Designing a nanobody against a RidA family protein

A surface that mixes charged side chains with exposed nonpolar ones poses a chemical problem: a binder must cover the nonpolar groups without stranding the charges away from water. The target here, a RidA family protein from Anaerolineae, offers such a surface on its helices and adjoining loops. All structures and binding outcomes below come from calculation, and none has been measured.

Target sequence: MGIEYIDRNDPAWEFTFSTCVRAGDFLFTSHHGGYNFEENKWPESIEDQTMQCFINLKRSLEAAGATLDDVVKTTVYLKKINGFDRMKEVYRHQFSKGYPARMTAVSEFIVPECLIMIEAIAYTPR

Starting nanobody: DVQLQASGGGSVQAGGSLRLSCVASQNVFSNFYMGWYRQVPGSQRERVALIIGDLILYAGSVEGRFTISRDNAKNSIYLQMNNLKPEDSAVYYCRAYLDRFYWGQGTQVTVSS

In silico complex, binder last:
């Protein structure tokens, strides 16, 4: 069972983590926040940040040859509990087969503008 | 390639009404995520009204005065703006998601006191 380290072609910053790690049939993504790399901004609202989280997560999964339909587990961190219902309304539209297992929790983030982070586990048998 | 064209801006006195329209070149408004944003010079674009599937959300400052709607047969979304205030003056943009986000050209709304 092999281990493969996968990185996106991101700006030239030093990272101490991989974008994704594949271990056998499973793919583990790093955290994904809602930063908009095309506009170089953090969107103001939880709805827009959640949408951008999924855009960013899709790109990381694609770099590893996977899609959102391969995701079997998500972990969602919110800065504030009052964002939960609005996050959930965006979230429900992201999966076409069935919903992965999900953990949702409130947490502080290193970047103050960040309202949500998502990480995922995908099942991609070869 | 998706193109969005916003129109219907103009000048109006406080208390007046305007209706903005956004027409898409493709069937983008049958998807789940679209809305109206506005921008005052020197600030980030802010969400005014948003459709997420069956859910409609408004900025607190416009709730009860503005109404977003869509007409999929015309590939359009609308923003009915009632009881306009000077602080509603901004460039208004429509936005939609299909495979990525697309922005319309802005339409200026000016509300005089």
């Amino acid at each position: 069972m092999g281990i493969e380290y996968i990185d996106r072609n991101d700006p030239a910053w030093e990272f101490t983590f991989s974008t994704c790690v594949r271990a056998g049939d499973f793919l583990f993504t790093s955290h994904h926040g809602g930063y908009n790399f095309e506009e170089n901004k953090w969107p103001e609202s939880i709805e827009d940040q959640t949408m951008q989280c999924f855009i960013n997560l899709k790109r990381s999964l694609e770099a590893a040859g996977a899609t959102l339909d391969d995701v079997v587990k998500t972990t969602v961190y919110l800065k504030k509990i009052n964002g939960f219902d609005r996050m959930k309304e965006v979230y429900r539209h992201q999966f076409s087969k069935g919903y992965p297992a999900r953990m949702t929790a409130v947490s502080e983030f290193i970047v103050p503008e960040c309202l949500i982070m998502i990480e995922a586990i995908a099942y991609t048998p070869r | 390639d998706v193109q969005l064209q916003a129109s219907g801006g103009g000048s109006v006195q406080a208390g007046g009404s305007l209706r903005l329209s956004c027409v898409a070149s493709q069937n983008v408004f049958s998807n789940f995520y679209m809305g109206w944003y506005r921008q005052v010079p020197g600030s980030q674009r802010e969400r005014v009204a948003l459709i997420i599937g069956d859910l409609i959300l408004y900025a607190g400052s416009v709730e009860g005065r503005f109404t977003i709607s869509r007409d999929n047969a015309k590939n359009s979304i609308y923003l009915q703006m009632n009881n306009l205030k000077p602080e509603d003056s901004a460039v208004y943009y429509c936005r939609a998601y299909l495979d990525r986000f697309y922005w319309g050209q802005g339409t200026q709304v000016t509300v005089s006191s």

Residues are numbered sequentially along each chain, without an antibody numbering scheme. Each step mutates the template, the best nanobody so far. At the outset, binder Tyr33 and Arg95 engage target Asp48, while binder Phe32, Tyr97 and Phe101 surround target Met51.

Step 1 changes Phe32 to His in CDR1, Leu50 to Arg in CDR2 and Tyr97 to Trp in CDR3. Predicted binding is weaker. In the template, these positions touch target Met51 and His93, Glu47, and Met51 and Ile55, respectively. The variant has no reliable pose, so its contacts are unknown, but added polarity or bulk beside Met51 may fit poorly.

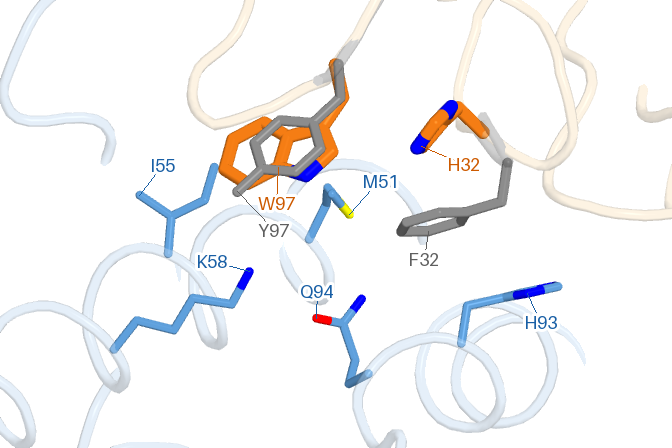
Tyr97 to Trp and Phe32 to His are overlaid on the template's pose near target Met51, Ile55 and His93, with old side chains gray, new ones orange and target residues blue. Here and below, any dashes link polar atoms that lie close in one sampled model; some don't hold up in repeat predictions, and the text doesn't count them.

Step 2 combines Gly53 to Glu in CDR2 with Arg95 to Glu and Tyr97 to Arg in CDR3. The set is computed to be unfavorable, with no dependable placement. Gly53 only grazes target His93, but Arg95 forms a salt bridge with target Asp48. Reversing that charge probably introduces repulsion, while Arg97 would bring a charge to a nonpolar patch.

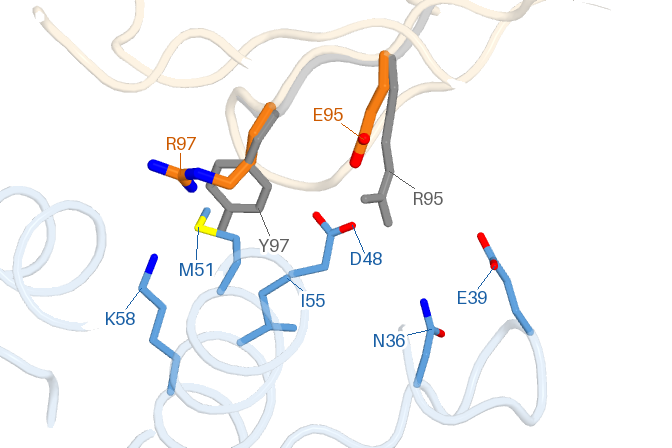
Tyr97 to Arg and Arg95 to Glu are overlaid on the template's pose near target Asp48, Met51 and Ile55.

Step 3 changes Leu55 to Lys in CDR2. Computed binding goes up, and this variant becomes the template. Both side chains rest against target Glu89. Lysine keeps a hydrocarbon stem and adds a positive charge that plausibly suits this acidic neighbor, although no salt bridge appears.

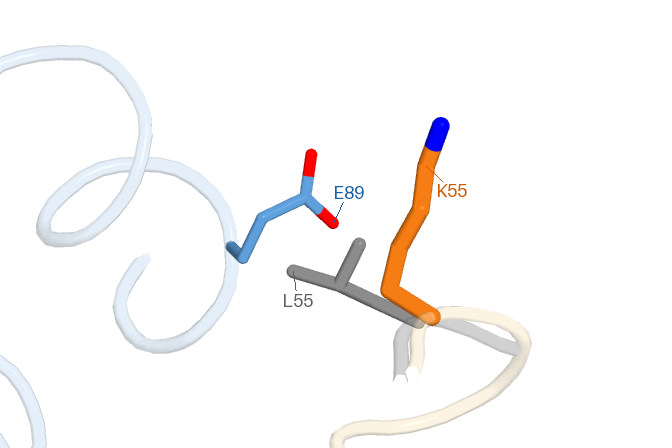
Leu55 to Lys is shown beside target Glu89.

Step 4 makes the mutations Phe32 to Tyr, Tyr97 to Glu and, in CDR3, Phe101 to Tyr. The calculation strongly disfavors them and finds no convincing pose. All three original rings touch target Met51, and Tyr97 in this template also hydrogen-bonds to target Lys58. Two hydroxyls and a carboxylate may be costly to bury here.

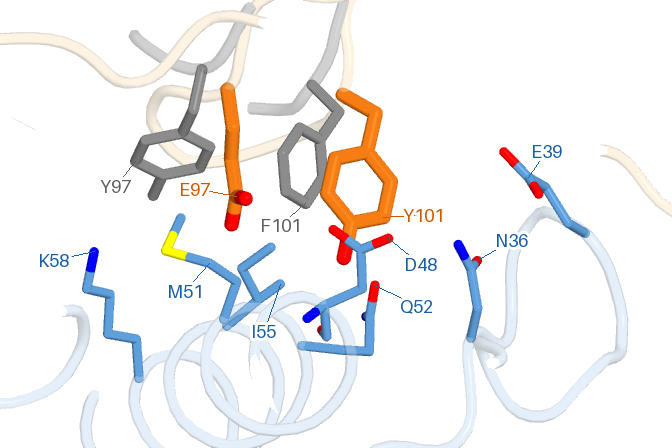
Phe101 to Tyr and Tyr97 to Glu are overlaid on the template's pose near target Met51, Ile55 and Lys58.

Step 5 changes Tyr33 to Arg in CDR1, Asp54 to Asn in CDR2 and Tyr97 to Thr. Predicted binding is much weaker, and the placement is uncertain. Tyr33 hydrogen-bonds to target Asp48 and to the backbone of Glu47 and Asp48, while lying against Met51, a dual role that arginine may not fill. Neutralizing Asp54 removes a like charge near target Glu89 but forfeits a salt bridge to Arg92.

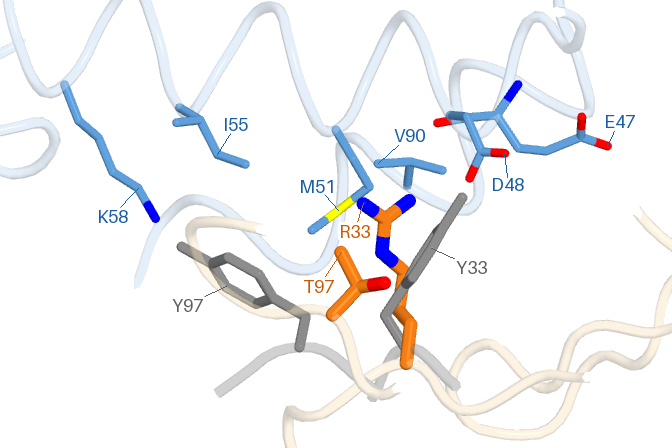
Tyr33 to Arg and Tyr97 to Thr are overlaid on the template's pose near target Glu47, Asp48 and Met51.

Step 6 returns Lys55 to Leu and changes Leu98 to His and Asp99 to Asn in CDR3. Computed binding drops sharply, leaving no trustworthy pose. The reversal removes the positive charge beside target Glu89, yet the starting nanobody docks with leucine there. Since Leu98 and Asp99 make no persistent target contact, the contacts do not explain so large a loss.

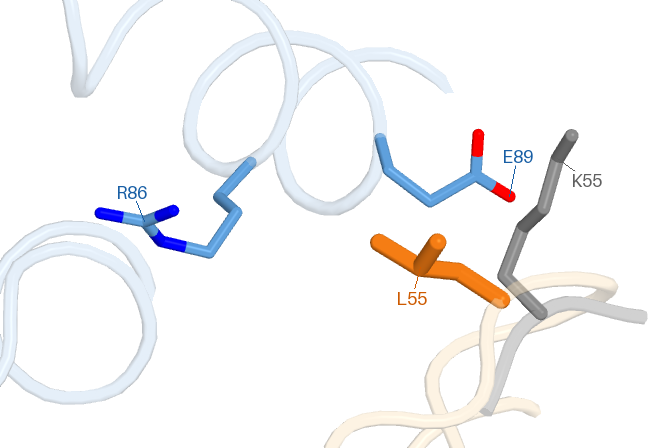
Lys55 to Leu is shown near target Arg86 and Glu89.

Step 7 introduces Tyr33 to Phe, Arg95 to Asn and Tyr97 to Phe. These are predicted to destabilize the complex greatly, and no clear pose emerges. The rings remain, but the hydroxyls go, along with the charge that pairs with target Asp48. Depriving that carboxylate of two partners at once is a likely cause.

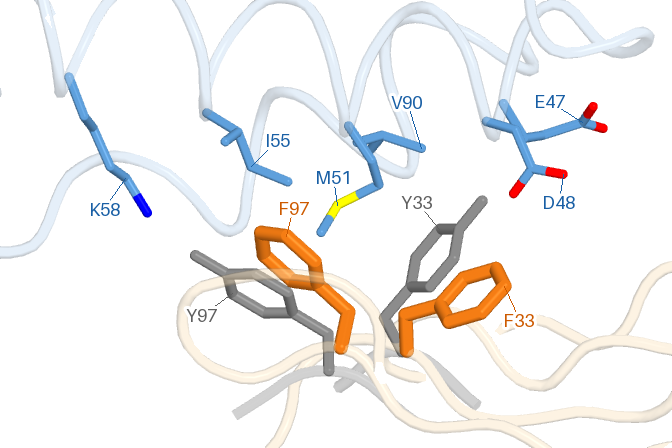
Tyr33 to Phe and Tyr97 to Phe are overlaid on the template's pose near target Asp48, Met51 and Lys58.

Step 8 changes only Phe32 to Asn. The mutation is computed to be highly unfavorable, with no reliable docking. A small amide probably cannot replace the ring's contact with target Met51 and His93, at least in this template.

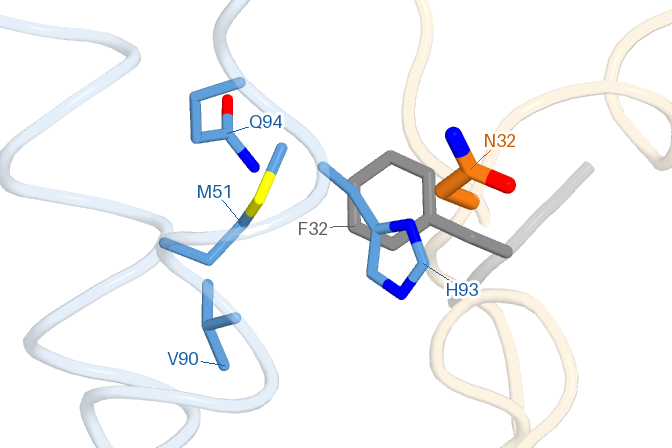
Phe32 to Asn is shown near target Met51 and His93.

Step 9 combines Phe32 to Ile, Met34 to Asn in CDR1 and Phe101 to Ile. Predicted binding is far weaker, again without a settled pose. Met34 has no lasting target contact, whereas both phenylalanines lie against target Met51. Isoleucine preserves their nonpolar character, so the loss of their flat shape may matter.

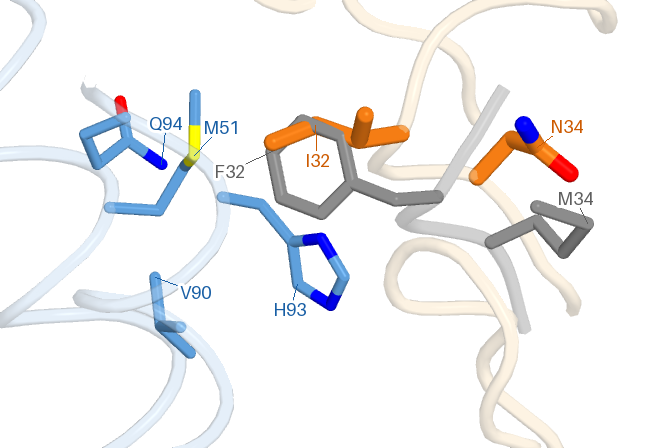
Phe32 to Ile and Met34 to Asn are shown near target Met51, Val90 and His93.

Step 10 combines Phe32 to Asn, Met34 to Asn and Tyr97 to Ala. The calculation strongly favors this variant, which becomes the template. Neither asparagine contacts the target steadily, and Ala97 keeps target Met51 while giving up Ile55 and Lys58. Elsewhere, binder Tyr33 gains target Val90, the backbone of binder Asp99 hydrogen-bonds to target Arg59, and binder Arg100 meets target Glu38. Binder Tyr37, Leu50 and Leu57 lose packing against target Asp48, Glu47 and Arg86, respectively.

Removing two large rings may let the loops settle differently. No single mutation can take the credit, but the contrast with step 8 shows that the predicted effect of Asn32 depends on the mutations accompanying it.

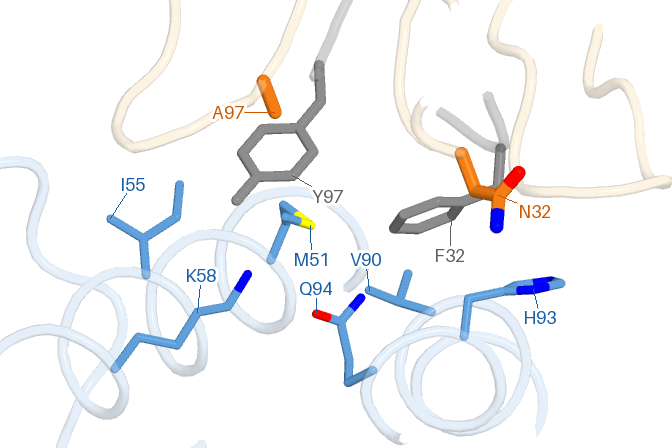
Tyr97 to Ala and Phe32 to Asn are shown near target Met51, Ile55, Lys58 and His93.

Step 11 changes Leu50 to His, Gly53 to His and Asp99 to Glu. Computed binding falls steeply. Position 50 trades a glancing contact with target Glu47 for one with Asp48, His53 packs against target His93, and Glu99 retains the backbone bond to target Arg59. Framework Gln44 gains a hydrogen bond to target Glu44, but binder Tyr33 and Leu57 both lose target Glu47. The histidines may nudge the binder away from that glutamate.

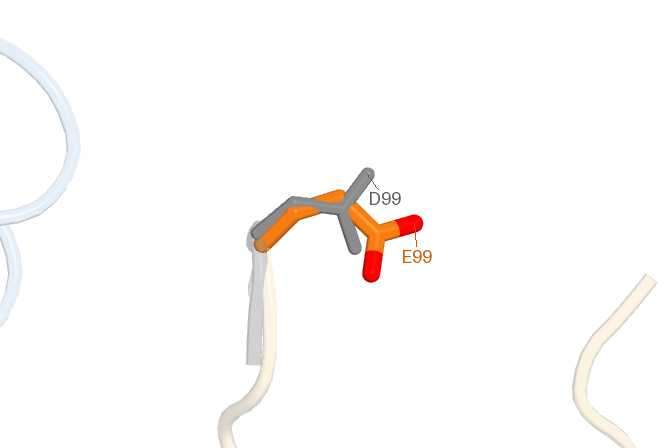
Asp99 to Glu is shown with no target residue close enough to draw.

Step 12 changes Phe101 to His. This is predicted to destabilize the complex markedly, and no secure pose remains. Phe101 now lies against target Met51 and Gln52, and a smaller, polar ring probably covers them less well.

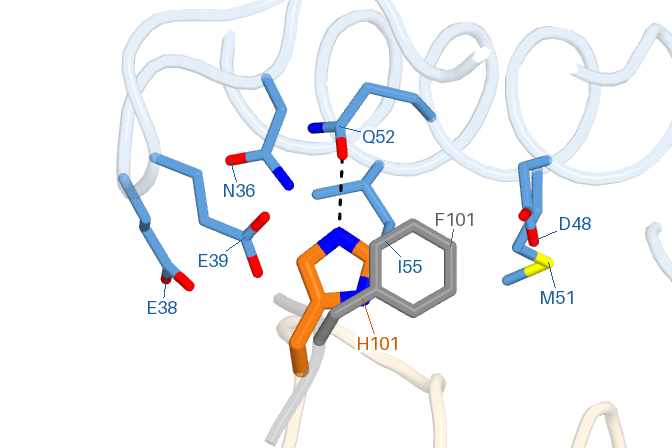
Phe101 to His is shown near target Met51, Gln52 and Ile55.

Step 13 makes the mutations Asn32 to Thr, Tyr33 to Lys and Gly53 to Ser. They are computed to be very unfavorable, with the placement unresolved. Asn32 and Gly53 scarcely engage the target, so suspicion falls on position 33. Lysine could pair with target Asp48 but lacks the ring that covers Met51 and Val90.

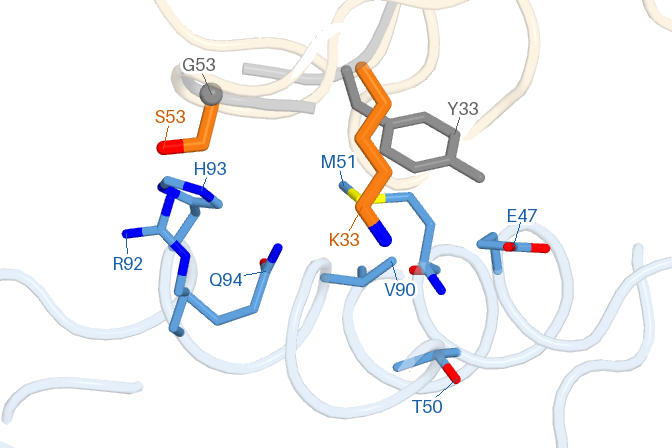
Tyr33 to Lys and Gly53 to Ser are overlaid on the template's pose near target Glu47, Met51, Val90 and His93.

Step 14 changes Phe101 to Leu. Predicted binding is much weaker, and the pose is unreliable. Leucine is nonpolar, so hydrophobicity alone seems insufficient against target Met51 and Gln52.

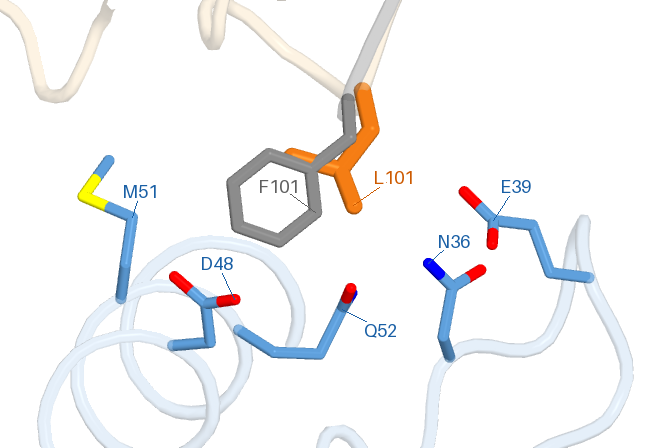
Phe101 to Leu is shown near target Met51 and Gln52.

Step 15 combines Tyr33 to Arg, Gly53 to His and, in CDR3, Arg100 to Ala. The calculation heavily disfavors the set and cannot place it with confidence. It removes the tyrosine that bonds to target Asp48 and the arginine beside target Glu38, while adding bulk near His93. Any of these could contribute.

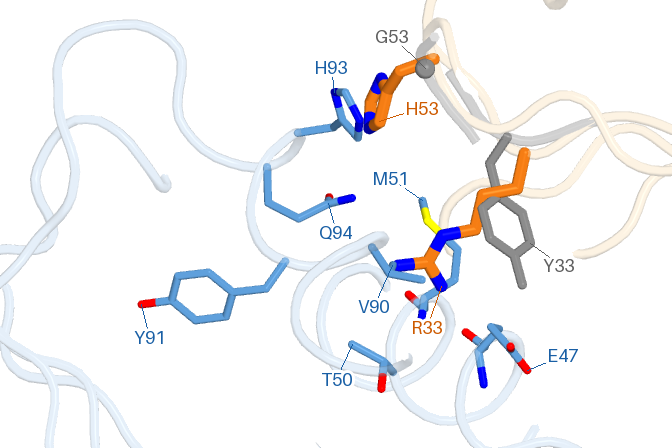
Tyr33 to Arg and Gly53 to His are overlaid on the template's pose near target Glu47, Met51 and His93.

Step 16 changes Lys55 to Leu, Ala97 to Tyr and Asp99 to Gln. Computed binding goes down substantially, with no credible pose. Glutamine could in principle keep the backbone bond to target Arg59. However, the charge beside target Glu89 is gone, and the restored ring may crowd target Met51 in the adjusted interface.

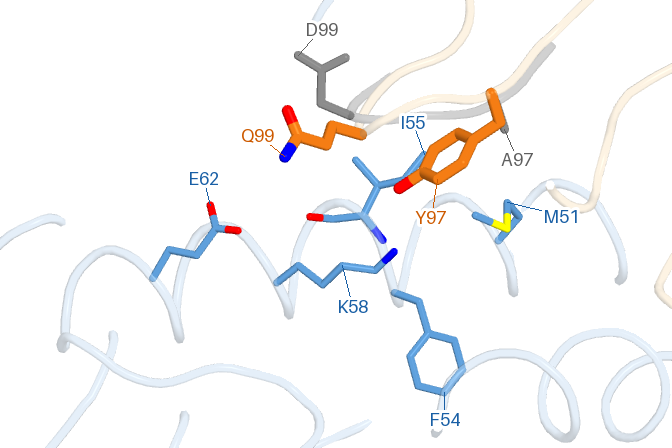
Ala97 to Tyr and Asp99 to Gln are overlaid on the template's pose near target Met51, Ile55 and Lys58.

Step 17 changes Phe101 to Ser. The mutation is computed to be strongly unfavorable and yields no firm placement. Serine is probably too short to cover target Met51 and Gln52. Together with the histidine and leucine results, this suggests a need for a broad, nonpolar ring.

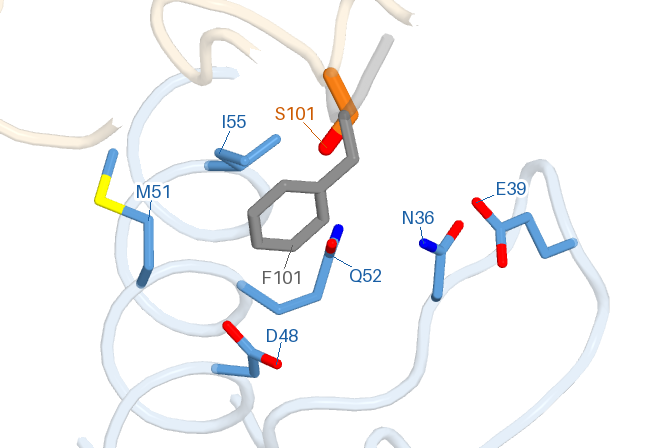
Phe101 to Ser is shown near target Met51, Gln52 and Ile55.

Step 18 introduces Leu50 to Phe, Asp54 to Glu and Arg95 to Asn. Predicted binding is far weaker. Phe50 brushes target Asp48 instead of Glu47, and position 54 still only skims target His93. Asn95 loses the salt bridge to target Asp48, the likeliest cost, and binder Ile52 and Leu57 lose target Glu47. Gains elsewhere, including a salt bridge from binder Lys55 to target Glu89, do not compensate.

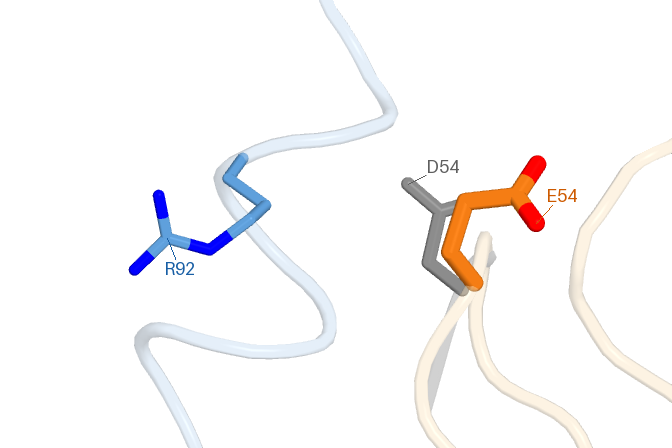
Asp54 to Glu is shown near target Arg92.

The best design is the template from step 10, which carries Asn32, Asn34, Lys55 and Ala97. Its modeled interface is confident, and its predicted binding is far stronger than that of the starting nanobody.

Final nanobody: DVQLQASGGGSVQAGGSLRLSCVASQNVFSNNYNGWYRQVPGSQRERVALIIGDKILYAGSVEGRFTISRDNAKNSIYLQMNNLKPEDSAVYYCRAALDRFYWGQGTQVTVSS

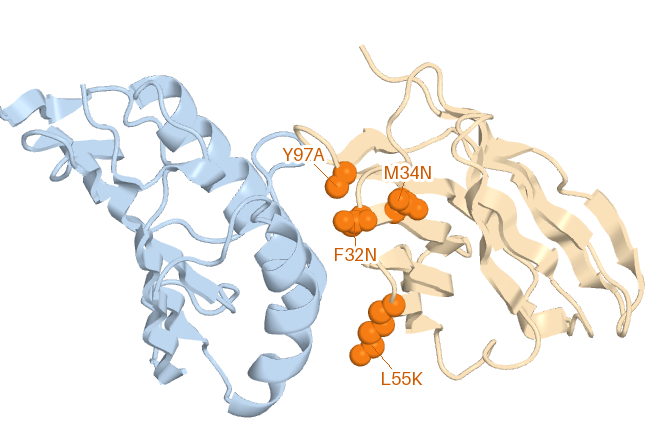
The whole final complex is shown with the target pale blue, the binder pale orange and side chains that differ from the start as orange spheres.

For this target, the predictions favor a binder centered on the helical stretch containing Glu47, Asp48 and Met51. Binder position 33 is best served by tyrosine, which both packs and hydrogen-bonds, and position 95 by arginine paired with target Asp48, although neither was changed alone. Single mutations support phenylalanine at 101, against target Met51 and Gln52, and lysine over leucine at 55, beside target Glu89. A small alanine at 97 is favored in company with asparagines at 32 and 34. Around this core, framework Arg47 pairs with target Glu47, framework Trp103 hydrogen-bonds to target Glu39, and binder Ile52 and Leu57 pack against target Glu47.

The calculations argue against removing the partners of target Asp48, replacing Phe101 with smaller or more polar residues, or shrinking Phe32 on its own. They also suggest, less directly, avoiding charged side chains beside target Met51 and extra bulk at binder positions 50 and 53.